# Mutating a minibinder against a ProQ/FINO family protein

The target is a ProQ/FINO family protein from Morganellaceae.

Target sequence: MTRPILTLKKKSMAAEPLAREATKSARTKRSQEASKQSKKKNKADAHAKKKQYRIDRIAKHWTIFNEPEAKPLMIGIKEVMIAEVKDKGLDIPESHIKQGLRSYISRKTYLKALTLGGNRFDMNGRPKGEITPQQQALAKQMLVEWAKKKQQHK

Starting binder: SEADRLMAEVRRLQRRINELDREDDRLKDLRNIYQDRAARARRTDPARYRELMRQARETNRQIAAVENMIDFLEDELEDTQYRVPMLLI

Backbone model:
Amino acid sequence: MTRPILTLKKKSMAAEPLAREATKSARTKRSQEASKQSKKKNKADAHAKKKQYRIDRIAKHWTIFNEPEAKPLMIGIKEVMIAEVKDKGLDIPESHIKQGLRSYISRKTYLKALTLGGNRFDMNGRPKGEITPQQQALAKQMLVEWAKKKQQHK
Amino acid sequence: SEADRLMAEVRRLQRRINELDREDDRLKDLRNIYQDRAARARRTDPARYRELMRQARETNRQIAAVENMIDFLEDELEDTQYRVPMLLI
């Protein structure tokens, strides 16, 4: 899909009307900033609710996802969860597993847990593997980029 | 590596969003200038009033386009950020 390219033009301003217009523009800019902040907050709230809803759906079957502290997950956990669903006949579609895991691991608390290193866990809370130094470094990079994001992490 | 590629894309998207956010601010300032000048001209120069209001409306359309692009890129950024931790499970 092709995105449109935006072309913008600037105009010159006269000196004295510019000074008064700049003062009014500063007041209006504060009001516009408040409205922009409110819209960003509402969007962020909706995203957080959807993220938690997706986590809650998988937490019904595996309580690790409902624990207060995020736990690093084993490599291959999606495939192991899908296998358990088939084996036990659990009432959860594969798409909910994918969405729930994506939501769980995208949280700041999860990335922080990866930076600490240590064990990874399966969906039953048992140790399954470790966080490598390279994976810790990647998590630290993600936290740096996350801190630069304007609307996230209040 | 794939992680390096995704991290580069995250940085690219964030830079583009920041550029558009600054342009959004500039356009809102410009719209306010047109509207303030129009208000001053309304009683004394009706033709100038109408032209300034036309310019404010055109600026409004540009603001909407910029804000739509920001929303689109923010969704792409979030999706790209999800992909990095997905490499780790």

None of these binders has been made or assayed, so all structures and outcomes are computed predictions.

## 1. D29L and Y34Q

The prediction for D29L with Y34Q is about the same binding as the start, which remains the running best. Leu29 gives up a salt bridge to target Lys29, binder position 34 has no stable contact either way, and the binder shifts. The bridge appears dispensable.

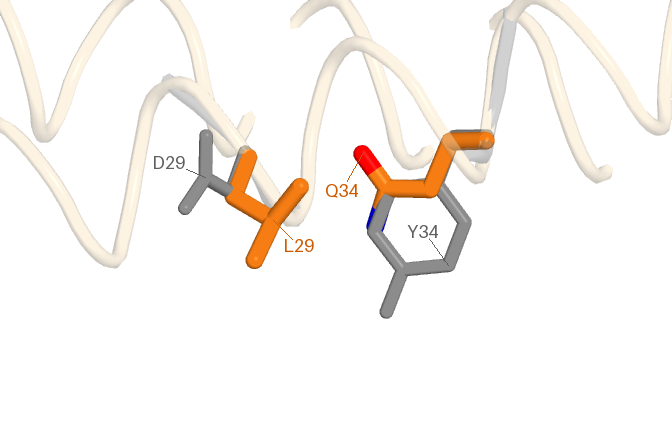
D29L and Y34Q, with the old binder overlaid on the new pose, old side chains gray and new ones orange; target residues, blue elsewhere, are too distant to draw. These views use one predicted model apiece and draw its polar contacts as dashes; the description keeps to bonds found in a majority of the models.

## 2. R37G, F72M and E74F

With R37G, F72M and E74F, predicted affinity decreases, and the binder cannot be placed reliably. Of the replaced residues, only Glu74 has a lasting contact, a salt bridge to target Lys43. Losing it may matter, as may putting flexible glycine in a helix.

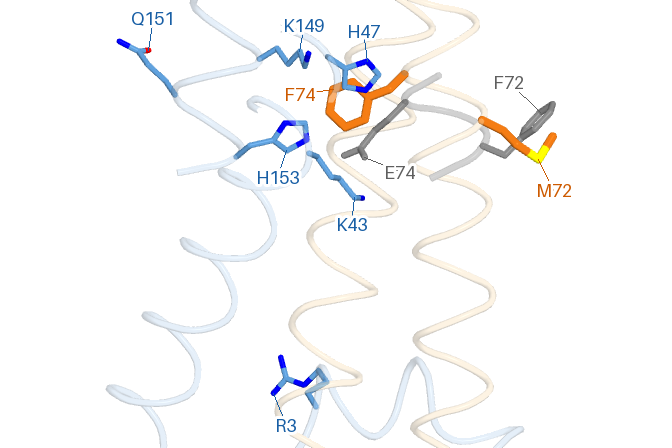
E74F and F72M, with target residues including Arg3, Lys43 and His47.

## 3. R40K, Y82D and R83D

For R40K, Y82D and R83D, computed binding improves greatly, making this mutant the running best. Asp82 keeps the tyrosine's packing against target Arg102 and Ser106 and adds a salt bridge to target Lys51. Asp83 pairs with target Arg102, whereas Arg83 had no stable partner. Binder position 40 stays unengaged, so the likeliest explanation is that the acids complement this basic patch.

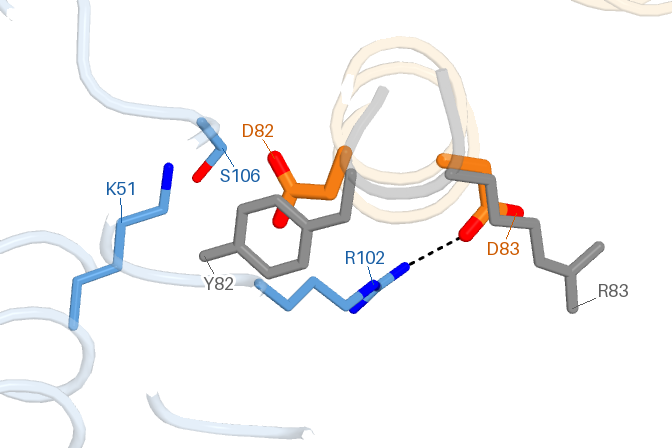
Y82D and R83D, with target Lys51, Arg102 and Ser106.

## 4. Q14I, R26E and Q81R

After Q14I, R26E and Q81R, the modelled interaction is essentially undisturbed, and the running best stands. Arg81 lies against target Trp146, as the glutamine did. Binder position 14 loses only a glancing contact with target Lys149, and position 26 has no regular partner before or after.

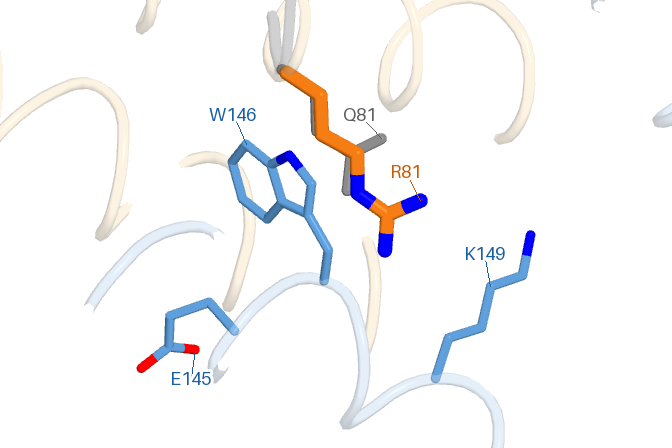
Q81R, with target Glu145, Trp146 and Lys149.

## 5. D25N, D83E and M86E

When introduced together, D25N, D83E and M86E have little effect on predicted binding and are not kept. Asn25 trades a salt bridge to target Lys36 for a hydrogen bond and removes a like charge near target Glu33. Glu83 only grazes target Arg102, but Glu86 now pairs with that arginine, giving up methionine's contact with target Ile105. Gains and losses may cancel.

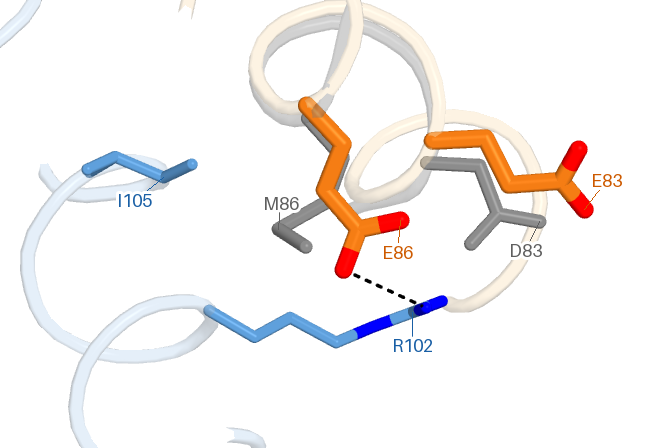
M86E and D83E, with target Arg102 and Ile105.

## 6. R11H and V84F

The prediction for R11H with V84F is that binding is sharply down. His11 makes a hydrogen bond to target Glu145 in place of a salt bridge. Phe84 still meets target Leu138 and Met142, but the binder shifts, and its residues 7 and 84 both lose target Trp146. The ring may be too bulky for valine's place.

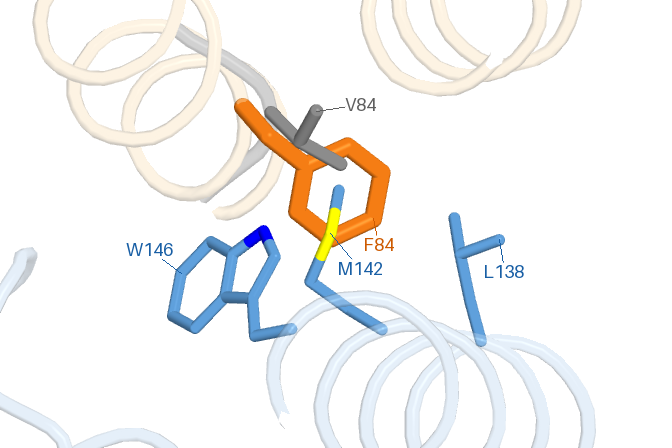
V84F, with target Leu138, Met142 and Trp146.

## 7. E78W and P85A

With E78W and P85A, predicted affinity increases, and both mutations join the running best. Trp78 forfeits a salt bridge to target Lys51 but spreads across target Lys43, Ala44 and His47. Ala85 keeps target Ile105, exchanging Leu111 and Met142 for Ser106.

Nearby, binder Asp79, Leu88 and Ile89 gain target Arg102, Leu114 and Leu73, respectively, while binder Asp82 loses target Lys51 and Ser106. The broad ring may improve packing, and removing proline may relax the helix, but the effects cannot be separated.

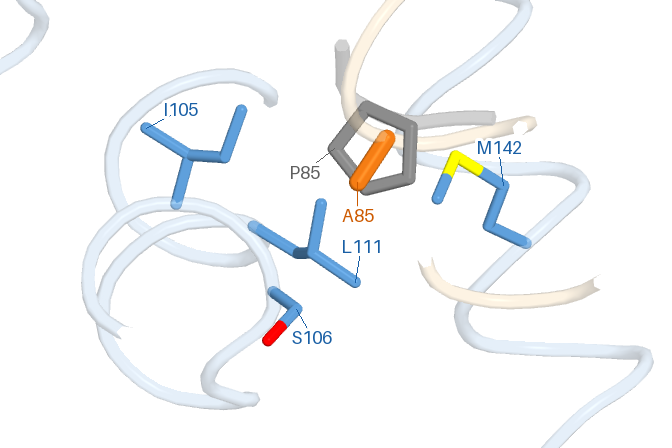
P85A, with target Ile105, Ser106, Leu111 and Met142.

## 8. K28R, E74F and A85L

For K28R, E74F and A85L, computed binding falls far below the running best. Arg28 brings positive charge near target Lys39, and Phe74 swaps a salt bridge with target Lys43 for packing against His153. Leu85 reaches target Met142, but the binder moves, and its Met7 and Val10 leave target Trp146. Repulsion, the lost bridge and crowding could each contribute.

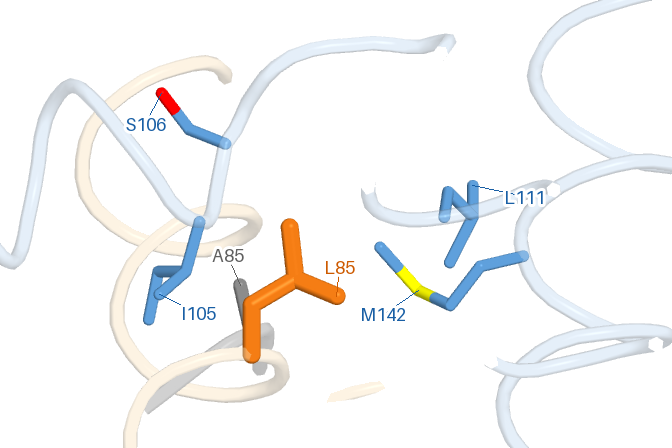
A85L, with target Ile105, Ser106, Leu111 and Met142.

## 9. V10L, L88T and I89R

After V10L, L88T and I89R, the modelled interaction is severely undermined, and no dependable arrangement emerges. In the running best, Val10 touches target Trp146, Leu88 sits among target Leu114, Gln135, Leu138 and Met142, and Ile89 meets target Leu73, Ile77 and Ile105. This largely hydrophobic surface probably suits neither small, polar threonine nor charged arginine.

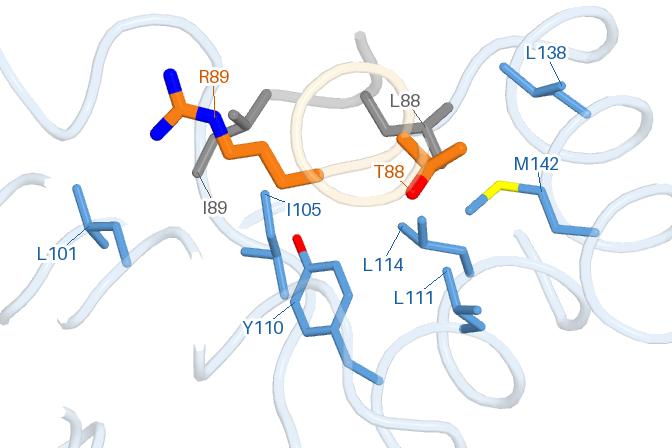
L88T and I89R overlaid on the earlier pose, with target residues including Ile105, Leu114 and Leu138.

## 10. R11Y, D82E and D83Q

When introduced together, R11Y, D82E and D83Q strongly impair predicted binding. Glu82 preserves its salt bridge to target Arg102, but neutral Gln83 cannot. Tyr11 only brushes target Glu145, where arginine packed, and binder Met7 and Val10 lose target Trp146. Both charge pairing and packing seem to suffer.

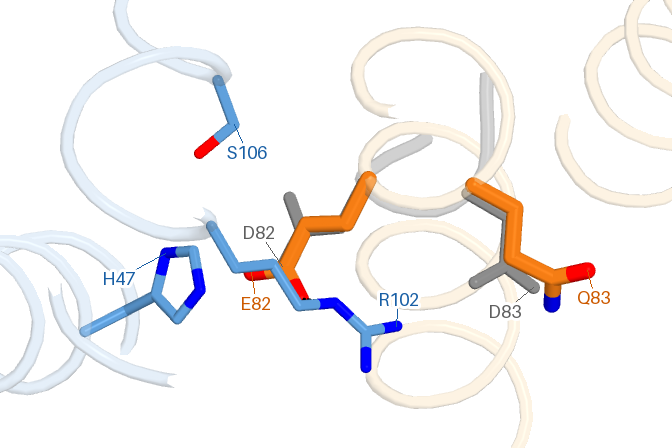
D82E and D83Q, with target His47, Arg102 and Ser106.

## 11. R16H and D83P

The prediction for R16H with D83P is much weaker binding, with the binder's placement uncertain. Arg16 scarcely reaches target Leu6, so suspicion falls on Pro83, which removes a partner for target Arg102 and probably distorts the binder's second helix.

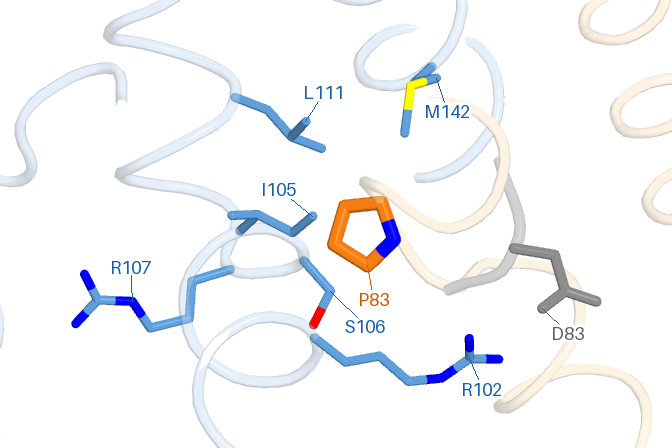
D83P overlaid on the earlier pose, with target residues including Arg102, Ile105 and Ser106.

## 12. Q81L and I89L

With Q81L and I89L, affinity is expected to decrease. Leu81 merely skims target Trp146, against which glutamine rested, and Leu89 keeps target Leu73 and Ile105 but loses Ile77. Binder Met7 and Val10 also leave target Trp146, despite gaining other contacts. Shape appears to matter as well as hydrophobicity.

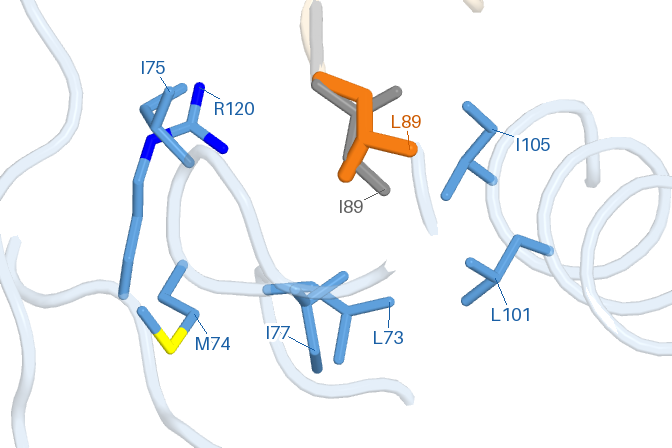
I89L, with target residues including Leu73, Ile77 and Ile105.

## 13. M7H, E23Y and D79Q

For M7H, E23Y and D79Q, computed binding deteriorates greatly versus the running best. His7 gains target Leu138 but loses Glu145 and Trp146, perhaps because a rigid ring fits less readily than flexible methionine. Gln79 retains a backbone hydrogen bond with target Arg102 but not the salt bridge. Closer packing of Tyr23 against target Leu8 evidently does not compensate.

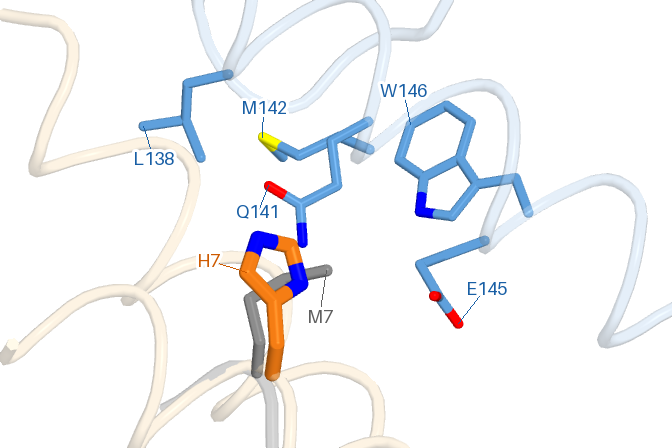
M7H, with target Leu138, Gln141, Met142, Glu145 and Trp146.

## 14. D29L, N32A and V84K

After D29L, N32A and V84K, the modelled interaction is greatly weakened, with no trustworthy pose. D29L is tolerated in mutant 1, which points toward the other mutations. Ala32 lacks the amide that lets asparagine hydrogen-bond to target Gln32, and Lys84 would put a charge where valine nestles among target Leu138, Met142 and Trp146.

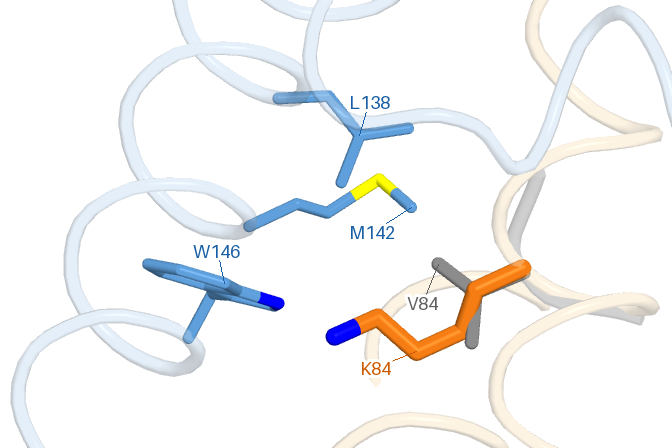
V84K, with target Leu138, Met142 and Trp146.

## 15. D75N, W78H and D82W

When introduced together, D75N, W78H and D82W severely impair predicted binding. The binder adopts a different pose, in which Asn75 and His78 make no lasting contact. Salt bridges from binder positions 75 and 82 to target Lys43 and Arg102 disappear, although Trp82 lies against target Arg102 and Ser106. Lost charge and the missing Trp78 ring are both plausible causes.

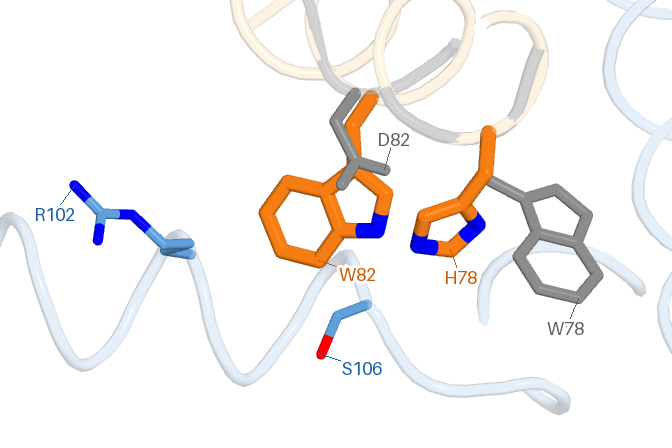
D82W and W78H, with the old binder overlaid on the new pose, beside target Arg102 and Ser106.

## 16. M69I and F72T

The prediction for M69I with F72T is roughly flat binding, so the running best stays. Met69 loses its packing against target Pro4 and Leu6, as does Phe72 against target Met1, Arg3 and Pro4, and the binder shifts. Contacts with this N-terminal loop apparently contribute little.

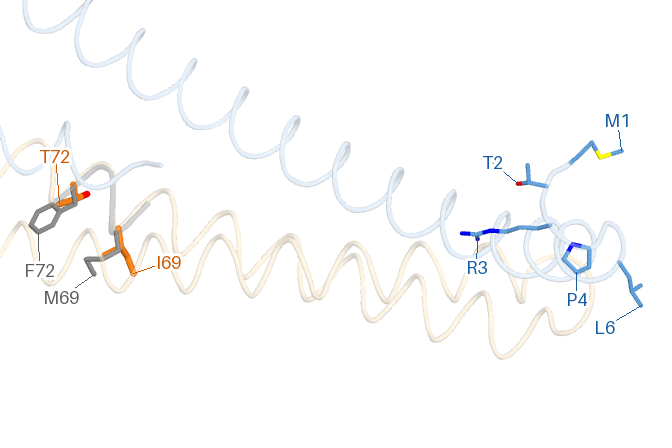
F72T and M69I, with target Met1, Thr2, Arg3, Pro4 and Leu6.

## 17. D83R and M86E

With D83R and M86E, affinity is expected to stay about level, and neither mutation is kept. Arg83 replaces a salt bridge with a like charge near target Arg102, and the binder moves, losing some contact with the target's N-terminal loop. Glu86 leaves target Ile105 and pairs with Arg102, possibly compensating as in mutant 5.

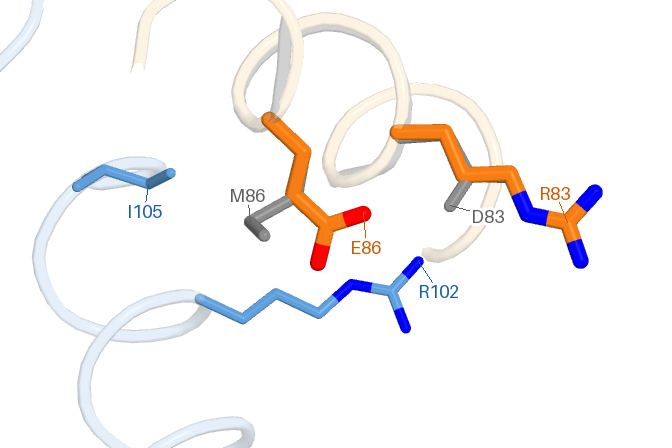
M86E and D83R, with target Arg102 and Ile105.

## What the predictions favor

The best design overall is mutant 7, which carries R40K, E78W, Y82D, R83D and P85A and is predicted to bind far better than the start.

Final sequence: SEADRLMAEVRRLQRRINELDREDDRLKDLRNIYQDRAAKARRTDPARYRELMRQARETNRQIAAVENMIDFLEDELWDTQDDVAMLLI

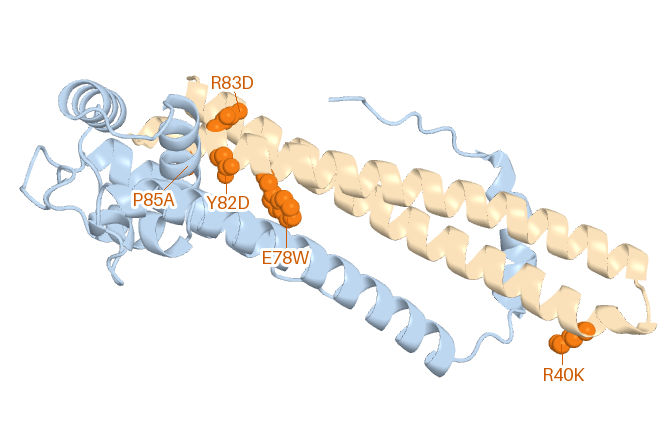
The final complex, with the target pale blue, the binder pale orange and side chains that differ from the start as orange spheres.

The predictions favor acids on the binder's second helix: Asp79, Asp82 and Asp83 around target Arg102, and Asp71, Glu74 and Asp75 beside target Lys43. Losing Asp83 is tolerated only in mutants that also supply Glu86.

They also favor closely fitted hydrophobic side chains. Binder Met7, Val10 and Val84 gather around target Trp146, and several poorer mutants lose contact there. Binder Leu88 and Ile89 cover the neighboring nonpolar surface, while a broad ring at 78 and a small alanine at 85 are favored as a pair. Binder positions 29, 69 and 72 appear more forgiving.

Because every mutant combines mutations, rules for single positions remain inferences. The predictions argue against bulk or charge at 84, leucine at 85, polar residues at 88 and 89, proline in the second helix, and removing acids that face target Lys43 or Arg102 without replacement.